# Nanobody substitutions against an Aeromonas DUF4377 protein

The target was a DUF4377 domain-containing protein from Aeromonas, or possibly one domain of it.

Target sequence: MKAPMLLCSALLLSACQSTPATETLYIQDKLADCVGVAPMKCMQVRSQPGESWTLFYQQIEGFTFEPGFRYQLEVRTEQLTDVPADASSVRYQLIKVVSKEAAR

Starting nanobody (VHH) sequence: QVQLVESGGGVVQPGRSLRLSCAASGFTIRNDNTGWYRQAPGKQRELVASISSSLSQTYYADSVKGRFTISRDNSKNTMYLQMNSLKPEDTAVYYCAKYYITPSGEIGYVWGQGTQVTVSS

Co-folded model of the target and the binder:
Amino acid sequence: MKAPMLLCSALLLSACQSTPATETLYIQDKLADCVGVAPMKCMQVRSQPGESWTLFYQQIEGFTFEPGFRYQLEVRTEQLTDVPADASSVRYQLIKVVSKEAAR
Amino acid sequence: QVQLVESGGGVVQPGRSLRLSCAASGFTIRNDNTGWYRQAPGKQRELVASISSSLSQTYYADSVKGRFTISRDNSKNTMYLQMNSLKPEDTAVYYCAKYYITPSGEIGYVWGQGTQVTVSS
């Protein structure tokens, strides 16, 4: 069976669907110390329950963090082009706050 | 394509002010960690001021605290450095940059071309 390129081309043409990329993001109740070019505070995030928290050096447009609450957010992500290989080239926009729960 | 272009440099007398501008294209400046750096001839490039994307946290080098102010105008996709009470030791090429943290914890940069600031006594 040898026609993978044709199928990929057809899929790309049919991918004219402008469905926004959305994903769930979990936010920890406290900022953590982090180091960019200088000491700073970062939100702690994870994509799935049970994952370790990671430092989040960006912002989520439309979201205001409040210490003491754990959040589950639905966010739109947009990959920026023409950047050097870096993971921070993703833009995050808040779609909705799925949950906001006081931390214990 | 990601690009940063500095402007506003020049020759000024000590005690005067300048405002540097950094026009960003190819990315939204509020979504990234950005900063101002300077390099005098024969010296290492040093951080002057930075502003984080998260929570808009600012940092200033001790040598410029109280004199310099970093800011952003998100509607113009532009970052600024207001430099007051300039001193001869502020003479340098000033660069704006965005920075990011790699998965290995290293810092990567995208640099502007630089603008010369000369404070002559």

The site combined strands and loops of the target, mainly Gly36 to Cys42, Phe56 to Phe65 and Leu80 to Arg91. Residues were numbered sequentially along each chain, not by an antibody scheme. All structures and binding outcomes were in silico predictions, not measurements.

## Serine 54 to proline

The binder's Ser54, in CDR2, only grazed target Met43 and Phe56 to Gln59. Proline made a better predicted binder, which became the working design. The pose shifted, placing Pro54 against target Leu31, while hydrogen bonds to target Glu61 and Tyr57 were lost. A small nonpolar residue may have suited this partly hydrophobic surface.

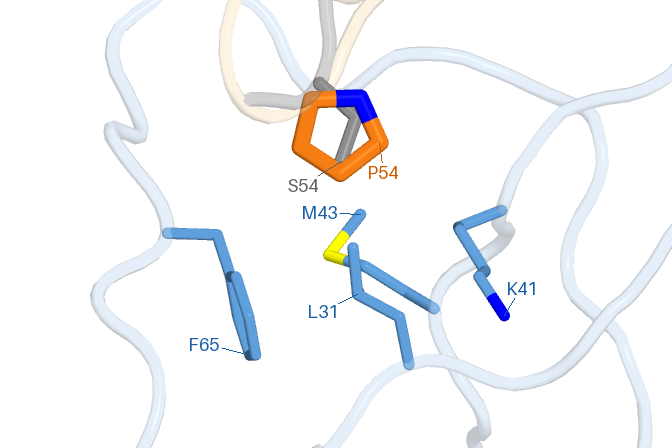
Serine 54 (gray) to proline (orange), with target Leu31, Lys41, Met43 and Phe65 (blue) and the old binder laid onto the new pose. Each close-up shows one of several predicted models, with close polar atoms joined by dashes; some don't hold up in repeat predictions, and the text doesn't count them.

## Tyrosine 99 to methionine

In CDR3, Tyr99 rested against target Val37. With methionine, computed binding went down sharply. No reliable pose emerged, but a flexible chain may have been a poor replacement for a broad ring covering the valine.

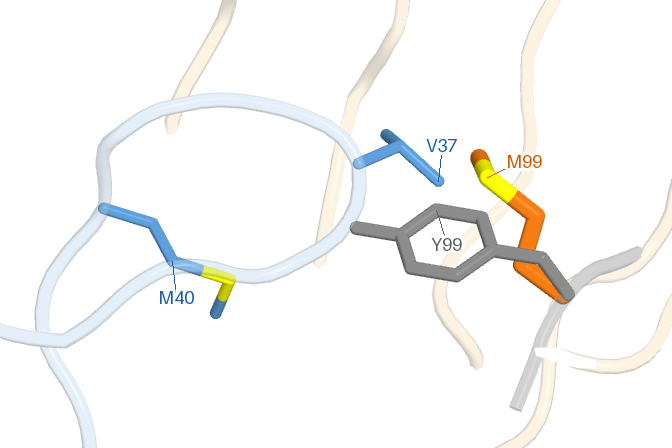
Tyrosine 99 to methionine, overlaid on the earlier pose beside target Val37 and Met40.

## Tyrosine 59 to isoleucine

Tyr59 of CDR2 contacted target Ala38. The isoleucine mutant was a far poorer predicted binder and could not be placed confidently. Its shorter, branched side chain perhaps failed to reach the small alanine.

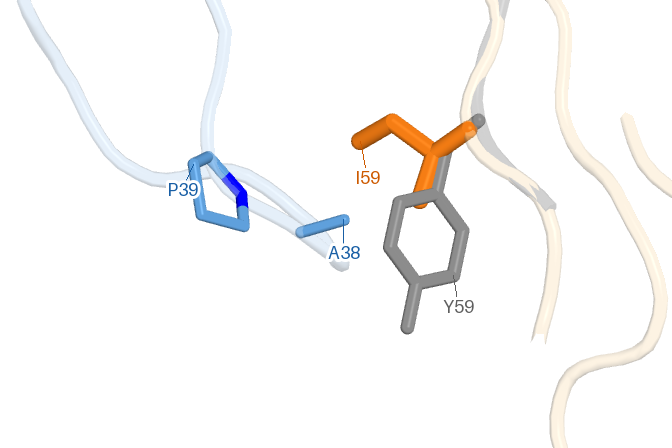
Tyrosine 59 to isoleucine, overlaid on the earlier pose beside target Ala38 and Pro39.

## Glutamine 57 to glutamate

CDR2's Gln57 lay against target Lys41 and hydrogen-bonded to its backbone. Glutamate was predicted to be harmful, and the pose became uncertain. Although an acid might attract lysine, it lacks the amide donor that the backbone bond may have required.

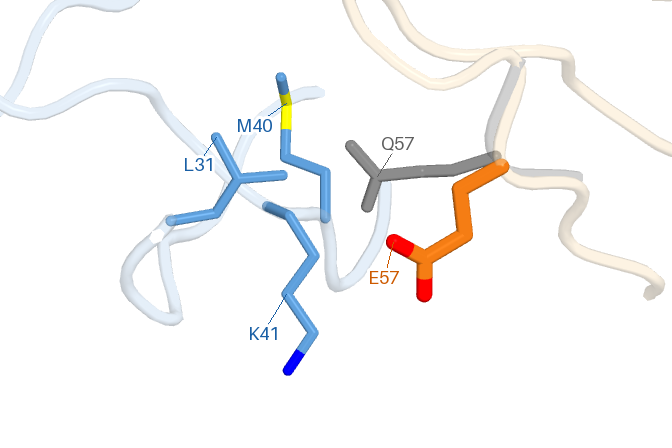
Glutamine 57 to glutamate, with target Leu31, Met40 and Lys41.

## Proline 54 to alanine

Pro54 in the working design touched target Leu31. Alanine left computed binding about level, so proline stayed. In a shifted pose, Ala54 met target Gln58, and binder Asn31 hydrogen-bonded to target Gln59 and Glu61. The proline ring itself therefore seemed dispensable.

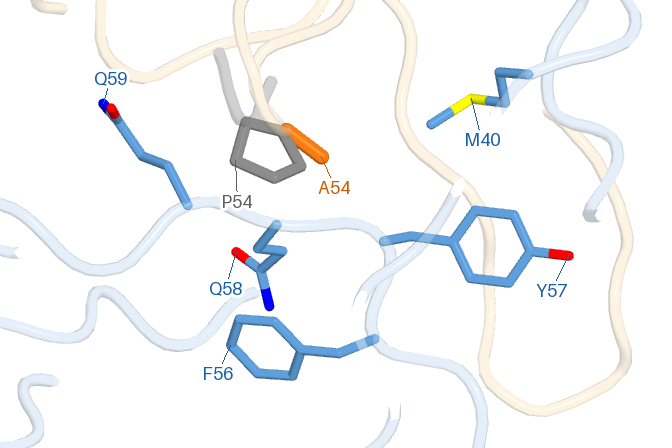
Proline 54 to alanine near target Tyr57, Gln58 and Gln59, with the old binder laid onto the new pose.

## Isoleucine 101 to proline

Ile101 in CDR3 sat against target Gly36 and Tyr57. Computed binding went down with proline. Both contacts persisted and binder Pro103 also reached Tyr57, so the contacts did not explain the decline. Proline may have strained the loop backbone.

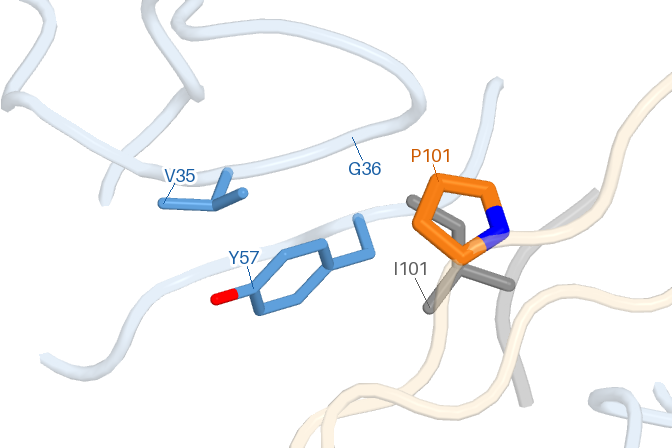
Isoleucine 101 to proline, with target Val35, Gly36 and Tyr57.

## Leucine 55 to tyrosine

CDR2's Leu55 made nonpolar contacts with target Leu31 and Pro67. Tyrosine gave a poorer predicted binder with no dependable pose. Its longer, polar-tipped side chain may have fitted this patch badly.

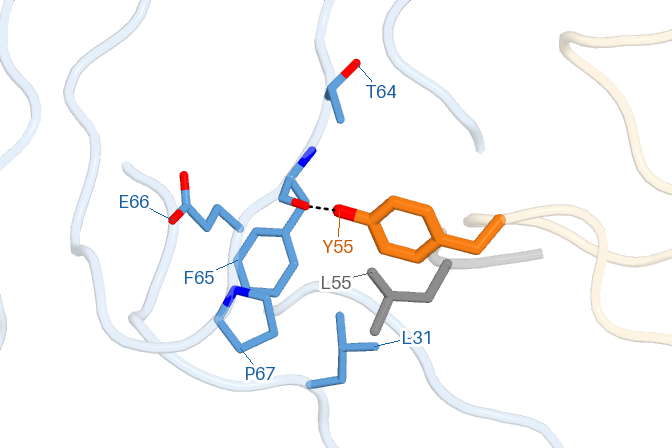
Leucine 55 to tyrosine, with target Leu31, Phe65 and Pro67.

## Serine 50 to arginine

Ser50, in CDR2, lay just within reach of target Val37. Arginine was predicted to be very harmful. No convincing complex formed, possibly because a long, charged side chain crowded the hydrophobic packing around the valine.

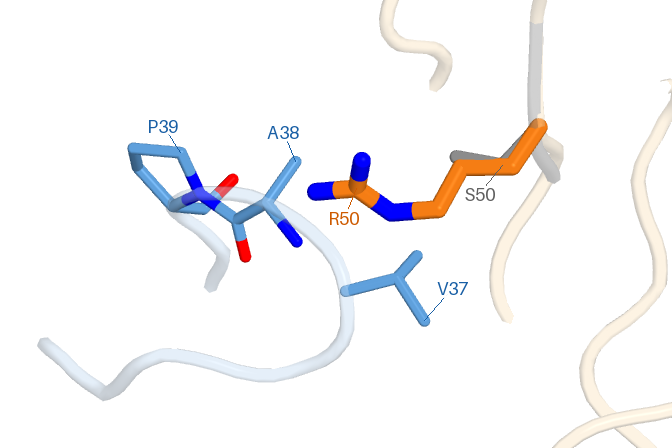
Serine 50 to arginine, overlaid on the earlier pose beside target Val37, Ala38 and Pro39.

## Tyrosine 99 to asparagine

Asparagine replaced the binder's Tyr99 ring next to target Val37. Computed binding fell steeply, and the pose was unresolved. Together with the methionine mutant, this suggested a need for a large aromatic surface here.

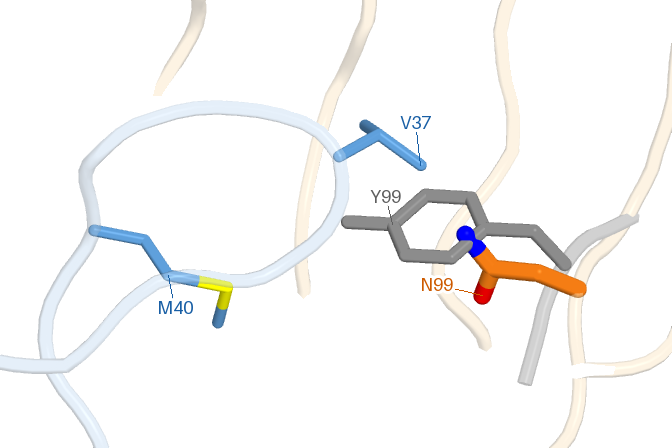
Tyrosine 99 to asparagine, overlaid on the earlier pose beside target Val37 and Met40.

## Isoleucine 101 to serine

The binder's Ile101, still touching target Gly36 and Tyr57, was shortened to serine. The mutant was a poorer predicted binder. Its placement was uncertain, but lost nonpolar packing against the tyrosine was a plausible cause.

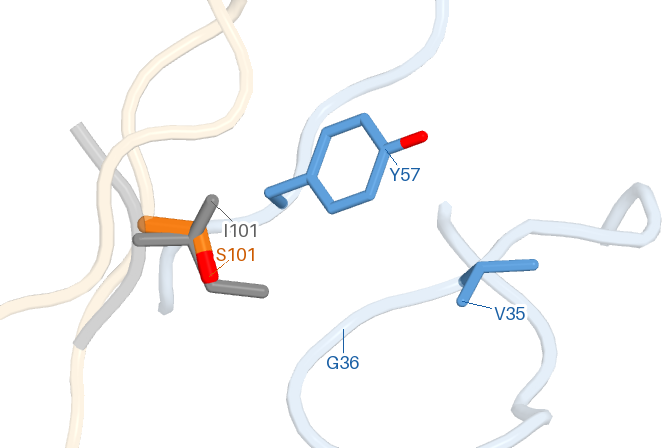
Isoleucine 101 to serine, with target Val35, Gly36 and Tyr57.

## Glycine 108 to tyrosine

Gly108 in CDR3 had no consistent target contact. Computed binding went up with tyrosine, and the substitution was kept. The ring met target Val83, Pro84 and Ala87, while binder Tyr100 gained contacts with target Gln58 and Leu80 and a hydrogen bond to the Val90 backbone. Covering this nonpolar loop probably helped seat CDR3.

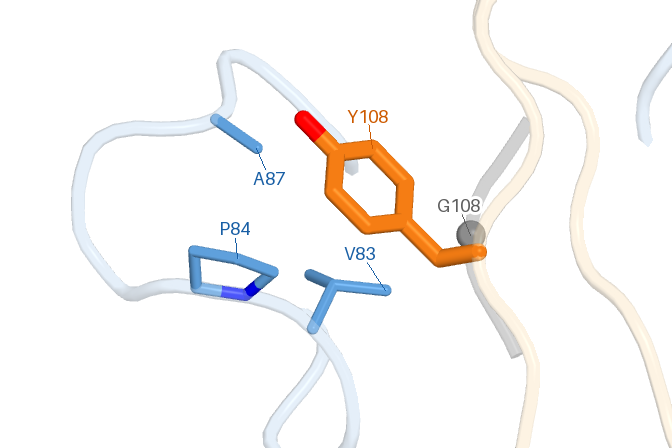
Glycine 108 to tyrosine, with target Val83, Pro84 and Ala87.

## Tyrosine 100 to leucine

CDR3's Tyr100 now touched target Gln58, Leu80, Val83 and Ser89 and bonded to the Val90 backbone. Leucine was predicted to be harmless but offered no gain, so tyrosine remained. Leu100 retained only the Leu80 and Val83 contacts, suggesting that hydrophobic packing was what mattered most.

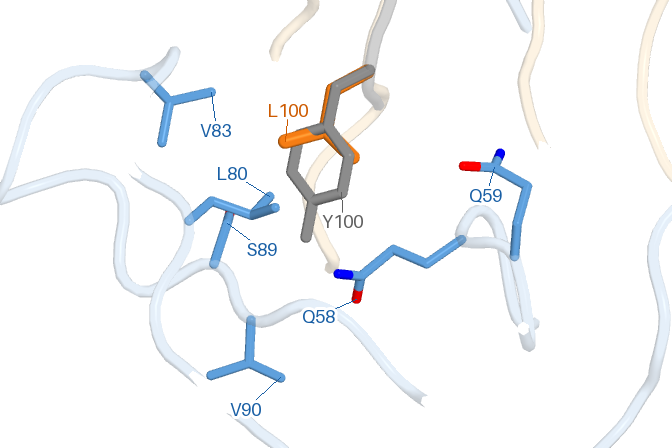
Tyrosine 100 to leucine, with target Gln58, Leu80, Val83, Ser89 and Val90.

## Serine 52 to tyrosine

Ser52 of CDR2 touched target Met40. Tyrosine was predicted to be helpful and joined the working design. It kept that contact, packed against target Tyr57 and hydrogen-bonded to its backbone, probably tying two parts of the site together. Elsewhere some packing was lost, but binder Asp32 formed a salt bridge with target Arg91, and binder Ser53 bonded to target Gln59.

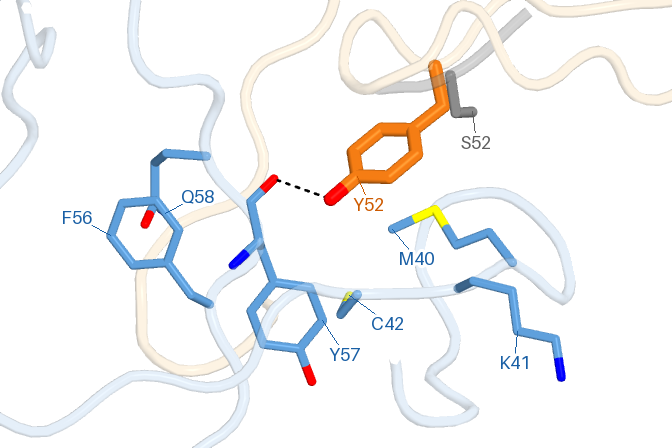
Serine 52 to tyrosine, with target Met40, Phe56 and Tyr57.

## Serine 53 to alanine

Ser53 in CDR2 both packed against and hydrogen-bonded to target Gln59. The alanine mutant was a better predicted binder and was carried forward. Ala53 kept the packing alone, so the hydroxyl apparently contributed little. Target Arg91 lost its salt bridge but also its closeness to binder Lys98, which may have eased repulsion.

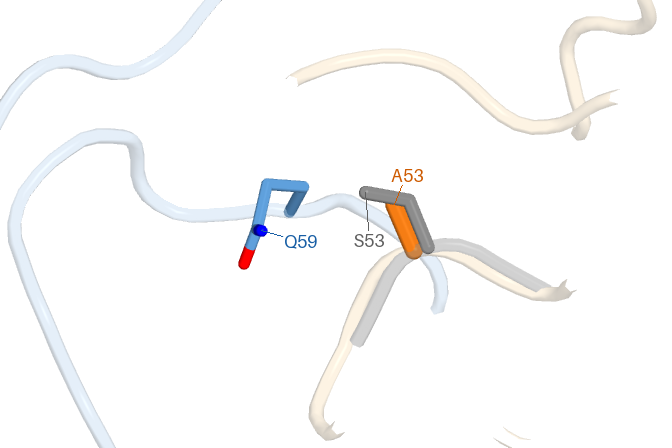
Serine 53 to alanine, with target Gln59.

## Isoleucine 101 to tryptophan

The binder's Ile101 now lay against target Met40 and Tyr57, with its backbone bonded to target Gln58. Tryptophan sent computed binding far down. It touched target Gly36 and Tyr57 but lost Met40 and the backbone bond, and binder Asn31 lost its bond to target Glu61. The bulky ring probably displaced the loop.

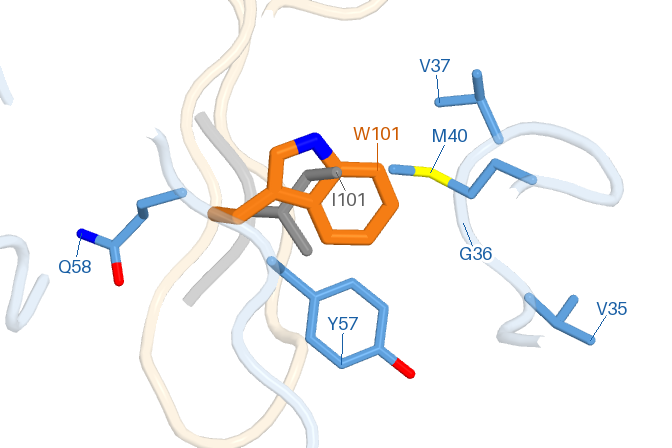
Isoleucine 101 to tryptophan, with target Gly36, Met40, Tyr57 and Gln58.

## Tyrosine 52 to tryptophan

The binder's Tyr52 spanned target Met40 and Tyr57, bonding to the latter's backbone. Tryptophan made a much poorer predicted binder. Both packing contacts survived without the hydrogen bond. Since serine had also fared worse, the position seemed to favor a hydroxyl held at tyrosine's reach.

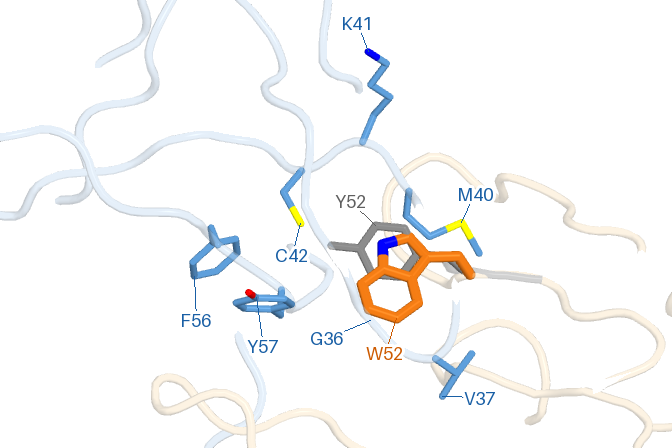
Tyrosine 52 to tryptophan, with target Val37, Met40 and Tyr57.

## Proline 54 to tryptophan

By this point the binder's Pro54 rested on target Gln59. Tryptophan was predicted to be strongly harmful. It still met Gln59, but the binder lost its hydrogen bond to target Glu61, Tyr52's packing on target Tyr57 and Leu55's on target Phe65. Bulk here apparently unsettled neighboring contacts.

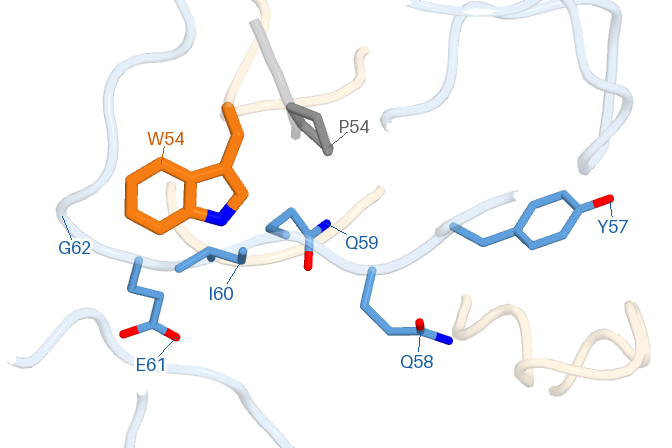
Proline 54 to tryptophan, with target Tyr57, Gln59 and Glu61.

## Proline 103 to leucine

Pro103 in CDR3 only brushed target Tyr57, Gln58 and Ser88. Computed binding dropped with leucine. It gained packing on target Phe56 and Gln58, but binder Asn31 lost its bond to target Glu61. Proline's restraint on the loop may have been worth more than the added contact.

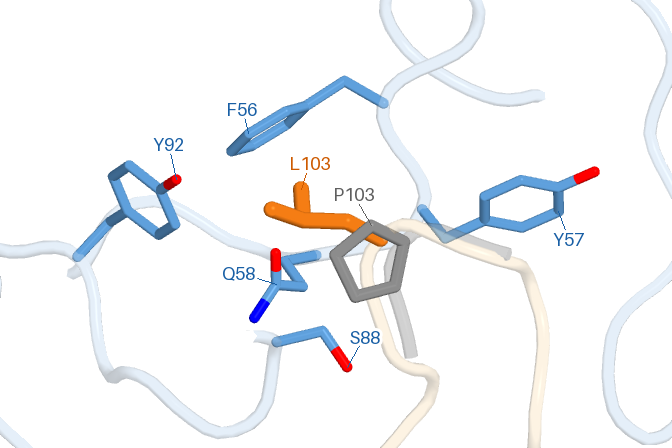
Proline 103 to leucine, with target Phe56, Tyr57, Gln58 and Ser88.

## The resulting design and the target's preferences

The best design combined serine 52 to tyrosine, serine 53 to alanine, serine 54 to proline and glycine 108 to tyrosine. It was a far better predicted binder than the start, with a confidently modelled interface.

Final sequence: QVQLVESGGGVVQPGRSLRLSCAASGFTIRNDNTGWYRQAPGKQRELVASIYAPLSQTYYADSVKGRFTISRDNSKNTMYLQMNSLKPEDTAVYYCAKYYITPSGEIYYVWGQGTQVTVSS

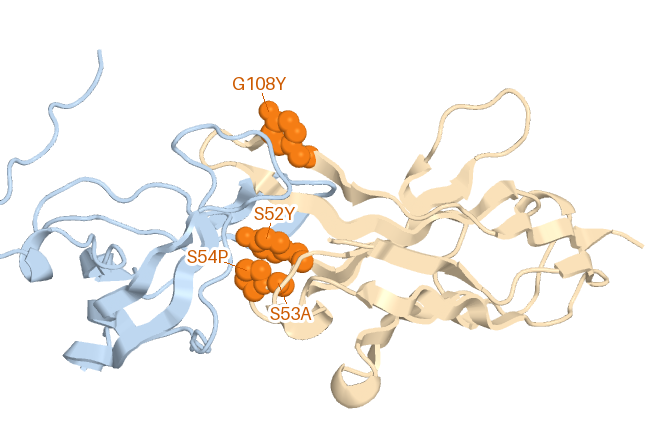
The whole final complex, with the target pale blue, the binder pale orange and the substituted side chains as orange spheres.

In CDR2, the predictions favored tyrosine at 52 to span target Met40 and Tyr57 and bond to the backbone, followed by small nonpolar residues at 53 and 54 beside target Gln59. They also favored keeping leucine at 55, a neutral amide at 57 for the backbone of target Lys41, and tyrosine at 59 over target Ala38.

In CDR3, they favored aromatic rings at 99 and 108, against target Val37 and Pro84 respectively, with isoleucine at 101 and proline at 103. Either tyrosine or leucine served at 100, against target Leu80 and Val83.

The predictions argued against arginine at 50, glutamate at 57, tyrosine at 55, losing the rings at 59 or 99, and proline or serine at 101. Tryptophan was strongly disfavored at 52, 54 and 101, where a close fit appeared to matter more than extra surface.